Sequence changes in a minibinder for a VapC toxin
===

The target is a type II toxin-antitoxin system VapC family toxin from Bacteroidota.

Target sequence: MNKKYILDTCIMLHIVRDSDVWKCVDLEFKPFTDPNEAFLAFVSVGEVLSLAKQLRWKEKKIRRLEEAINKLTILEMTRETISHYVEIDFYSQGKSEDQPLPPGMTARNMSKNDLWIAATAVEVNAEIITTDKDFSHLDKVFCKVHYVDIKNLPK

Starting minibinder: MPTLEELIYIGEKVENEKLKKAIAKMILHLIQFGEVDDEEIIKEARKAIREGKGLDELLRRLKSQ

The predicted pose of the binder on its target:
């Protein structure tokens, strides 16, 4: 079965570090294994490149980043992405009468970059893999969200 | 958005064509917002985006400013 995954910025950092978080994500979802497709939002590329300079990444980490980039598709924003962005933001703030937040979910102001990631995921029908709870209210409403709890990794 | 310095740092170290293209696009956006008026740099950035090559030349020109 063909699965489409969009990876957030934090998952990309775990890939570059070859962390236990990444090893668990890779085992469970196999995002780079055919017929699955892995995507990265253009804004996440920018965040990773900024961190590469700030953290002074050297050859080993740069090669690992390139290996990951070679296995995924970078998605740029379109006019349709903007439409999804606006809809998700309105819903997330609890302002949508047509789509109220699920019981037990709190309204939130998602960061601009997280909104773009989510909007991109909806546009291409991808499931989000993230370590960030800020996407949780979108699960089963806009797209499937796989929250990875870095403090309680599955065995 | 990365700064121009950040993009130059990583742009000199990457070999991957997808990353080179993304870097060139980000540089062009920064040039247009940063009000750089060097036609040769703008032309080189657009060439790198369109053709997927020439990032090294773009970076060389940017560093000589």
């Amino acid at each position: 079965m063909n699965k489409k995954y969009i990876l957030d910025t934090c998952i990309m950092l775990h890939i570059v570090r070859d962390s236990d978080v990444w090893k668990c994500v890779d085992l469970e979802f196999k995002p780079f294994t055919d017929p699955n497709e892995a995507f990265l939002a253009f804004v996440s590329v920018g965040e990773v490149l900024s961190l590469a300079k700030q953290l002074r990444w050297k050859e080993k980490k740069i090669r690992r980043l390139e290996e990951a980039i070679n296995k995924l598709t970078i998605l740029e924003m379109t006019r349709e992405t903007i439409s999804h962005y606006v809809e998700i933001d309105f819903y997330s703030q609890g302002k949508s009468e047509d789509q109220p937040l699920p019981p037990g979910m709190t309204a939130r102001n998602m960061s601009k970059n997280d909104l773009w990631i989510a909007a991109t995921a909806v546009e291409v029908n991808a499931e989000i893999i993230t370590t960030d709870k800020d996407f949780s209210h979108l699960d089963k409403v806009f797209c499937k969200v796989h929250y990875v709890d870095i403090k309680n990794l599955p065995k | 958005m990365p700064t121009l310095e950040e993009l130059i740092y990583i742009g000199e170290k990457v070999e991957n064509e997808k990353l080179k293209k993304a870097i060139a696009k980000m540089i062009l956006h920064l040039i247009q917002f940063g009000e750089v008026d060097d036609e040769e740099i703008i032309k080189e950035a657009r060439k790198a985006i369109r053709e997927g090559k020439g990032l090294d030349e773009l970076l060389r020109r940017l560093k000589s400013q």

All structures and binding outcomes here are computer predictions, not measurements.

## Variant 1: N16D/K18E

N16D/K18E is predicted to be a far worse binder than the starting design, which remains the running best. Originally, binder loop residue Asn16 rests against target Glu66 and hydrogen-bonds to it through its backbone, while Lys18 in helix 2 bonds to the target backbone at Ile69 and Leu72. The variant cannot be placed reliably. Aspartate may repel Glu66, and glutamate cannot donate lysine's hydrogen bonds, but the two effects are not separated.

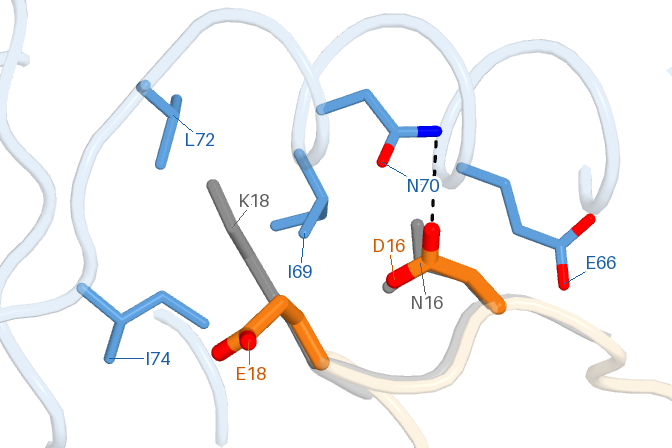
N16D/K18E near target Glu66, Ile69 and Leu72, with old side chains in gray, new ones in orange and target residues in blue. In every panel, a dashed line is a polar contact in that particular model; the description keeps to bonds found in a majority of the models.

## Variant 2: I10M/K25V

When I10M/K25V is introduced into the running best, predicted binding is essentially unchanged, and the pair is not kept. In binder helix 1, Met10 covers target Leu49, Ala52 and Ile62 just as isoleucine does. In helix 2, Val25 gives up lysine's salt bridge to target Glu76 and meets target Phe42 instead. The new nonpolar contact may offset the lost charge pair.

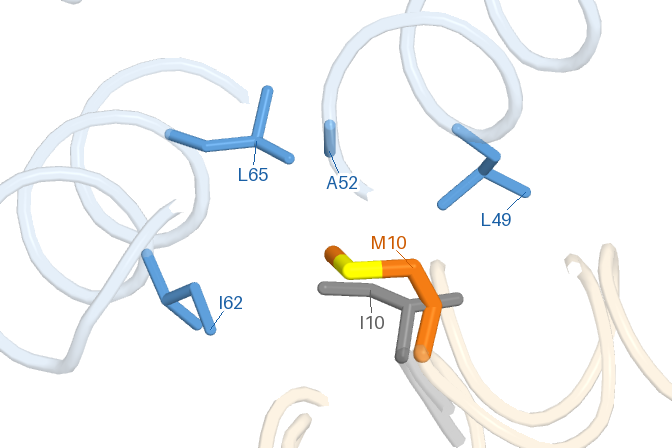
I10M beside target Leu49, Ala52, Ile62 and Leu65.

## Variant 3: Y9V/L19K

With Y9V/L19K in place, the binder is expected to bind much more loosely, so the starting design stays. Binder Tyr9 normally lies against target Lys53 and Arg56 and hydrogen-bonds to the backbone of Trp57. Binder Leu19 sits against target Leu65, Glu66 and Ile69. No dependable complex emerges for the variant. Burying lysine in that largely hydrophobic patch is a plausible cause, though shrinking position 9 may contribute.

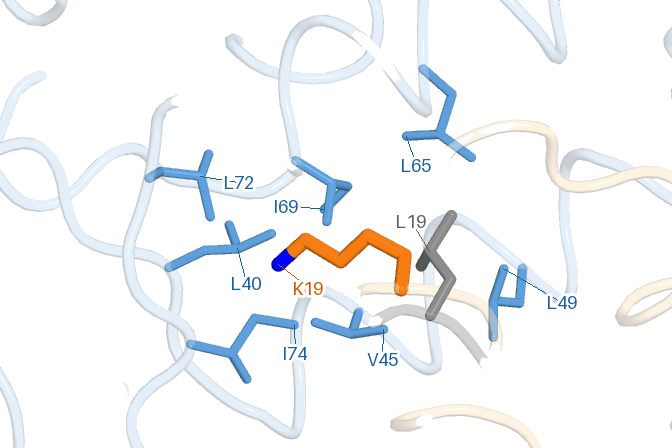
L19K overlaid on the earlier design's pose, near target Leu49, Leu65 and Ile69.

## Variant 4: Y9D/N16Y

Y9D/N16Y is probably a neutral change by prediction, and is not carried forward. Binder Asp9 loses tyrosine's contacts with target Arg56 and Trp57 but forms a salt bridge with target Lys53, while binder Glu5 loses its own bridge to that lysine. Binder Tyr16 keeps the backbone bond to target Glu66 and extends over Arg63 and Glu67. The gains and losses appear to cancel.

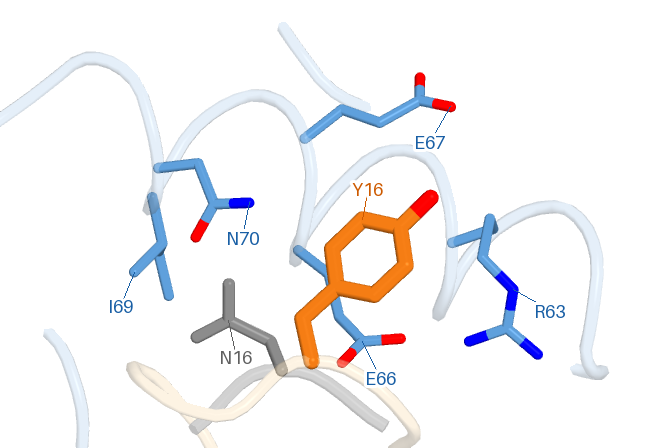
N16Y alongside target Arg63, Glu66 and Glu67.

## Variant 5: E15K/E17Q

Introducing E15K/E17Q greatly weakens predicted binding, and both mutations are dropped. In the running best, binder loop residue Glu15 makes a salt bridge with target Arg63 and a backbone hydrogen bond to Glu66. Binder Glu17 has no lasting contact. The variant's placement is uncertain. Putting lysine opposite arginine is the obvious suspect, but this pair cannot establish that.

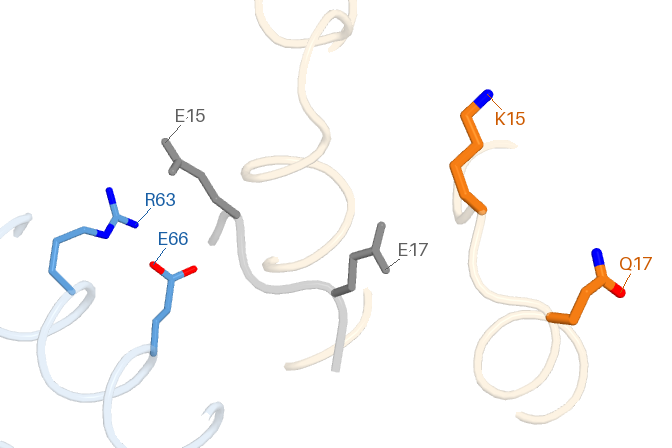
E15K/E17Q superimposed on the earlier design's pose, with target Arg63 and Glu66.

## Variant 6: P2L/E15K

Once it carries P2L/E15K, the binder is modelled as binding far more loosely, leaving the running best unchanged. Binder Pro2 normally sits against target Gly46, where the absence of a side chain allows a close approach. Leucine might fit poorly there, and the charge reversal at binder position 15 could add to the cost. Without a trustworthy bound structure, both ideas remain guesses.

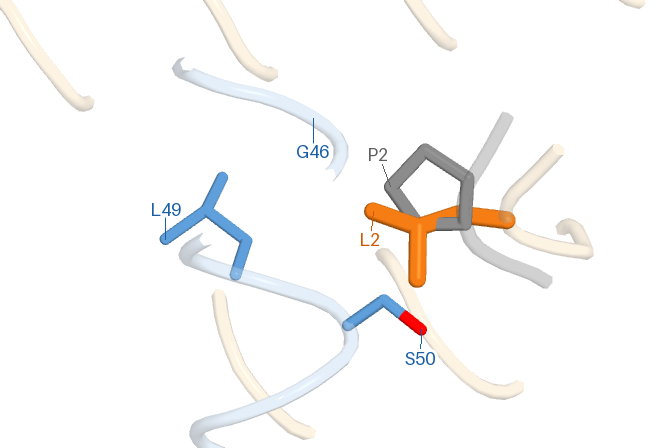
P2L next to target Gly46, Leu49 and Ser50.

## Variant 7: Y9E/N16F

The prediction for Y9E/N16F is a much worse binder, and it is discarded. It replaces the binder tyrosine lying along target Lys53 and Arg56 and the binder asparagine beside target Glu66, and no convincing binding arrangement results. The chemically similar Y9D/N16Y is neutral, and the contacts do not explain the difference.

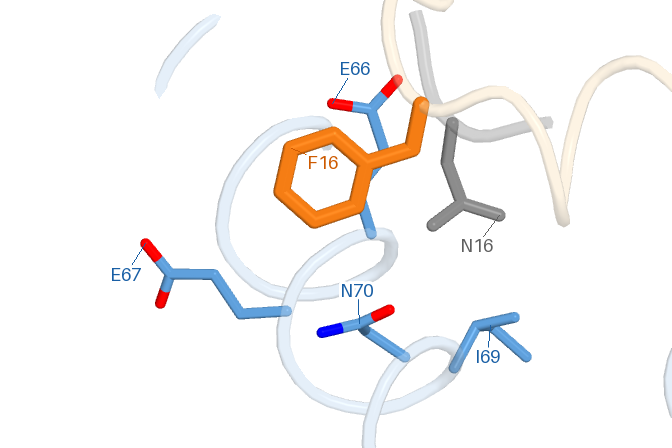
N16F near target Glu66, Glu67, Ile69 and Asn70.

## Variant 8: E15K/A48V

When E15K/A48V goes into the running best, computed binding stays about the same, and neither mutation is retained. Binder Lys15 trades the salt bridge with target Arg63 for a close pairing of like charges, but keeps its backbone bond to target Glu66. Binder position 48, in helix 3, makes no steady contact before or after. E15K can therefore be tolerated, so charge reversal alone does not readily explain variants 5 and 6.

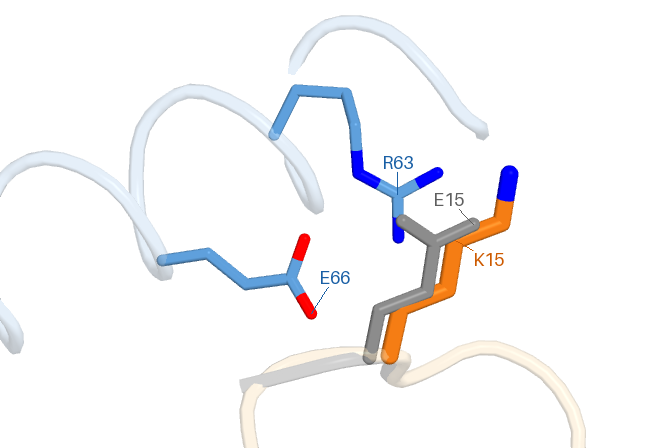
E15K with target Arg63 and Glu66.

## Variant 9: I23K/K25F

With I23K/K25F, the binder is predicted to hold the target far more loosely, and the starting design stands. In helix 2, binder Ile23 originally touches target Leu49, and binder Lys25 pairs with target Glu76. The variant has no well-defined position on the target. Since variant 2 tolerates losing that salt bridge, a charge beside Leu49 or the bulk of phenylalanine seems a likelier cause.

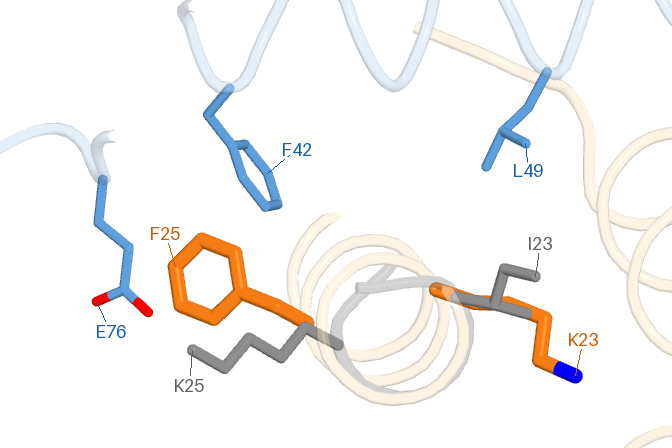
I23K/K25F around target Phe42, Leu49 and Glu76.

## Variant 10: A22L/D37N

A22L/D37N comes out as a better predicted binder and becomes the running best. Binder Ala22, in helix 2, only grazes target Phe42 and Val45, whereas leucine settles against Phe42 and Ile74. Binder loop position 37 has no steady contact in either form. Filling hydrophobic space at position 22 is the likelier source of the gain, although it is not tested alone. The gain comes despite binder Glu6 losing its hydrogen bond to target Gln54.

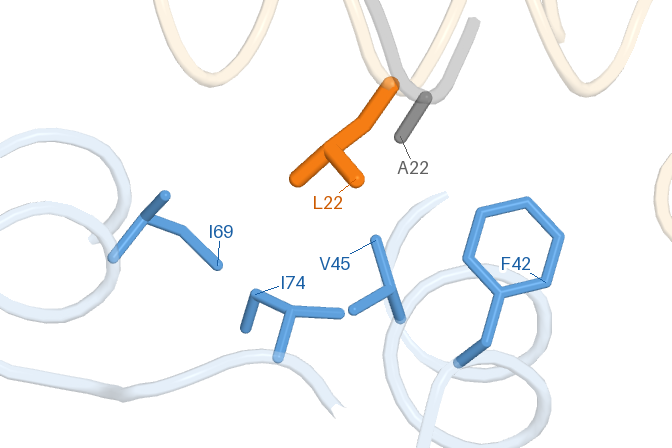
A22L among target Phe42, Val45, Ile69 and Ile74.

## Variant 11: E5D/L19Q

Adding E5D/L19Q to the new running best sharply weakens predicted binding, so it is set aside. Beforehand, binder Glu5 forms a salt bridge with target Lys53, and binder Leu19 nestles against target Leu65 and Ile69. Afterwards, the complex is too uncertain to read. Variant 4 loses the Glu5 bridge without harm, albeit with a replacement, so suspicion falls mainly on making position 19 polar again.

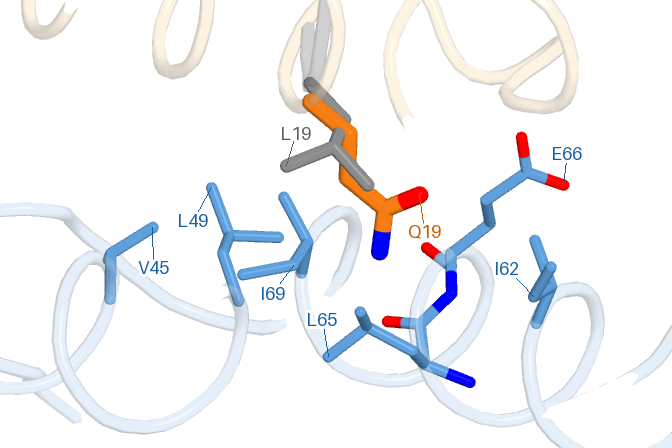
L19Q laid over the earlier design's pose, near target Leu49, Leu65 and Ile69.

## Variant 12: Y9I/K13G

Once Y9I/K13G is made, the binder is expected to bind more loosely, and the pair is not kept. Binder Ile9 still touches target Lys53 but loses Arg56 and the hydrogen bond to Trp57. Binder Gly13 preserves the backbone bond to target Arg63 but lacks the side chain that lay against Ile62. Reduced packing may explain the result, and glycine could also destabilize helix 1.

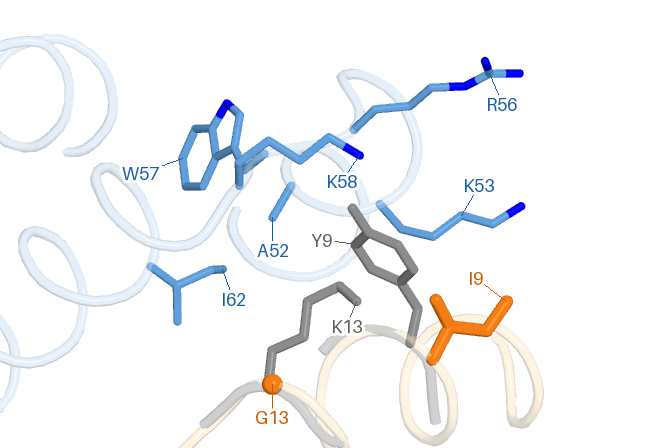
Y9I/K13G facing target Lys53, Arg56, Trp57 and Ile62.

## Variant 13: Y9W/F33R

Y9W/F33R is computed to be a better binder and takes over as the running best. Binder Trp9 gives up tyrosine's hydrogen bond to target Trp57, keeps Lys53 and Arg56, and adds Ala52. A broad indole ring plausibly suits the alanine methyl and the long stems of those basic residues. Binder position 33 has no persistent contact as either residue, but an indirect contribution from F33R cannot be excluded.

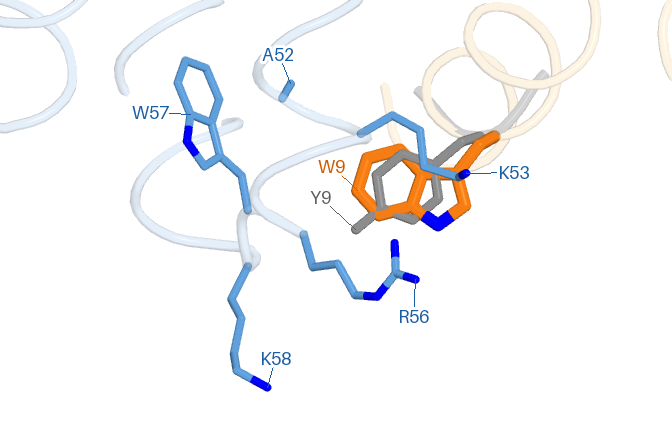
Y9W beside target Ala52, Lys53, Arg56 and Trp57.

## Variant 14: E6D/E15D

When E6D/E15D is introduced, modelled binding is left essentially unchanged, and the running best stays. Binder Asp6 keeps the hydrogen bond to target Ser50 and gains a salt bridge to Lys53. Binder Asp15 loses the bridge to target Arg63 but also escapes the nearby negative charge of Glu59, while its backbone still bonds to Glu66. These electrostatic changes may balance.

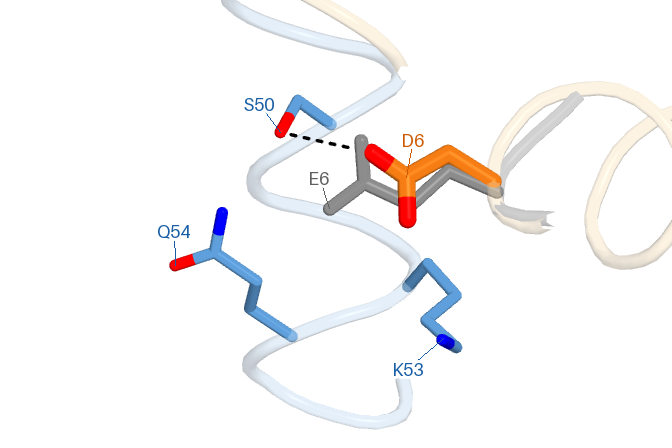
E6D near target Ser50, Lys53 and Gln54.

## Variant 15: I10V/M26F

Carrying I10V/M26F, the binder is predicted to bind as before, and the mutations go no further. The smaller binder Val10 retains target Leu49 but no longer reaches Ile62. In helix 2, Phe26 covers the same target residues as methionine: Phe42, Val45, Gly46 and Leu49. Both sites seem to accept some variation in hydrophobic shape, unless one change masks the other.

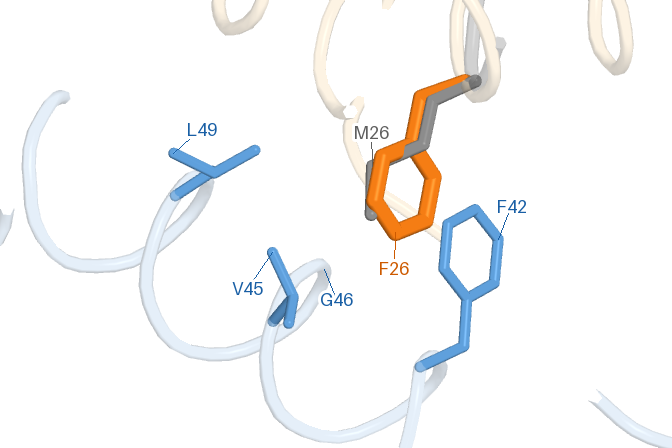
M26F against target Phe42, Val45, Gly46 and Leu49.

## Variant 16: V14D/E15N

V14D/E15N yields a far worse binder in the prediction and is rejected. Binder loop residue Val14 ordinarily just brushes target Ile62, Arg63 and Glu66, while its neighbour Glu15 pairs with Arg63. No reliable bound arrangement is found. Because variants 8 and 14 tolerate losing that salt bridge, Asp14 is the stronger suspect, perhaps through placing a negative charge near target Ile62 and Glu66.

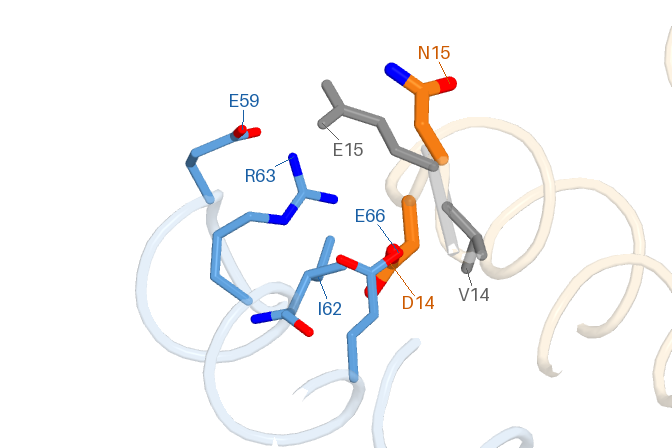
V14D/E15N mapped onto the earlier design's pose, with target Glu59, Ile62, Arg63 and Glu66.

## Variant 17: K25Q/I49A

Introducing K25Q/I49A improves predicted binding, making this the running best. Binder Lys25 at this stage touches target Phe42 and forms a salt bridge with Glu76, and glutamine keeps only the Phe42 contact. Binder position 49, in helix 3, has no steady contact either way, and binder Ile23 loses touch with target Leu49. The contacts do not account for the improvement, and neither mutation can be credited alone.

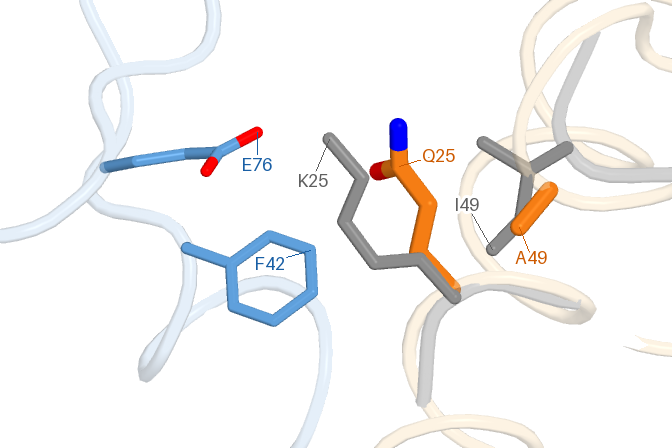
K25Q/I49A shown with target Phe42 and Glu76.

## Variant 18: E6I/K53G

With E6I/K53G in place, the binder is expected to bind much as before, so the running best is retained. Binder Ile6 loses glutamate's hydrogen bond to target Ser50 but still lies against target Ser50 and Lys53, suggesting that the bond is dispensable. The binder's own Lys53 is in a loop and makes no lasting target contact, nor does the glycine replacing it. Binder Trp9 also loses contact with target Arg56.

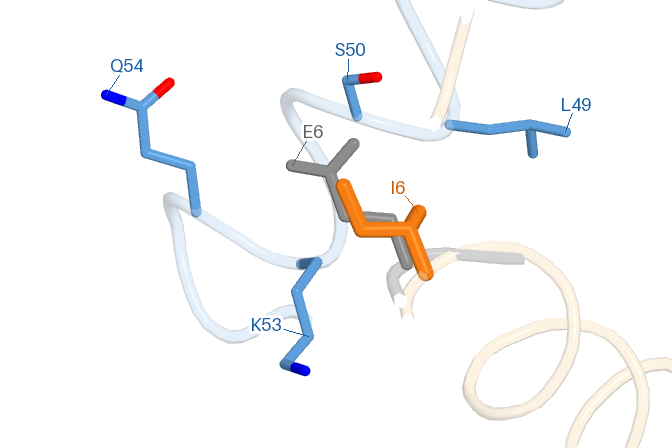
E6I next to target Leu49, Ser50, Lys53 and Gln54.

## The overall best design

The best design is variant 17, which carries Y9W/A22L/K25Q/F33R/D37N/I49A relative to the start. It is predicted to bind far better than the starting design, and its interface is modelled with confidence.

Final sequence: MPTLEELIWIGEKVENEKLKKLIAQMILHLIQRGEVNDEEIIKEARKAAREGKGLDELLRRLKSQ

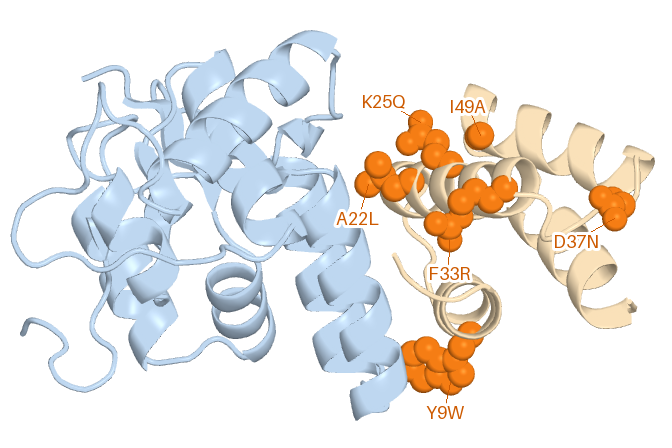
The whole final complex, with the target in pale blue, the binder in pale orange and side chains that differ from the start as orange spheres.

## What this target wants from a binder

The predictions favor hydrophobic coverage of the target's nonpolar surface. Binder Ile10 meets target Leu49 and Ile62, binder Leu19 meets Leu65, binder Leu22 reaches Phe42 and Ile74, and binder Met26 spans Phe42, Val45, Gly46 and Leu49. At binder position 9, the best designs lay a large aromatic ring across target Ala52, Lys53 and Arg56. Since mutations come in pairs, these individual preferences are inferences.

Around that core, the favored designs retain backbone hydrogen bonds from binder positions 13, 15 and 16 to target Arg63 and Glu66, along with binder Lys18 as a donor to the target backbone. Individual salt bridges appear less important: binder position 15 can do without one, and the best design has neutral glutamine at 25.

The predictions argue against charged or polar residues at binder positions 19 and 23, new acids at 14, 16 and 18, and trimming positions 9 and 13 together. Combinations need checking individually, because the same mutation can appear in both a neutral variant and a much weaker predicted binder.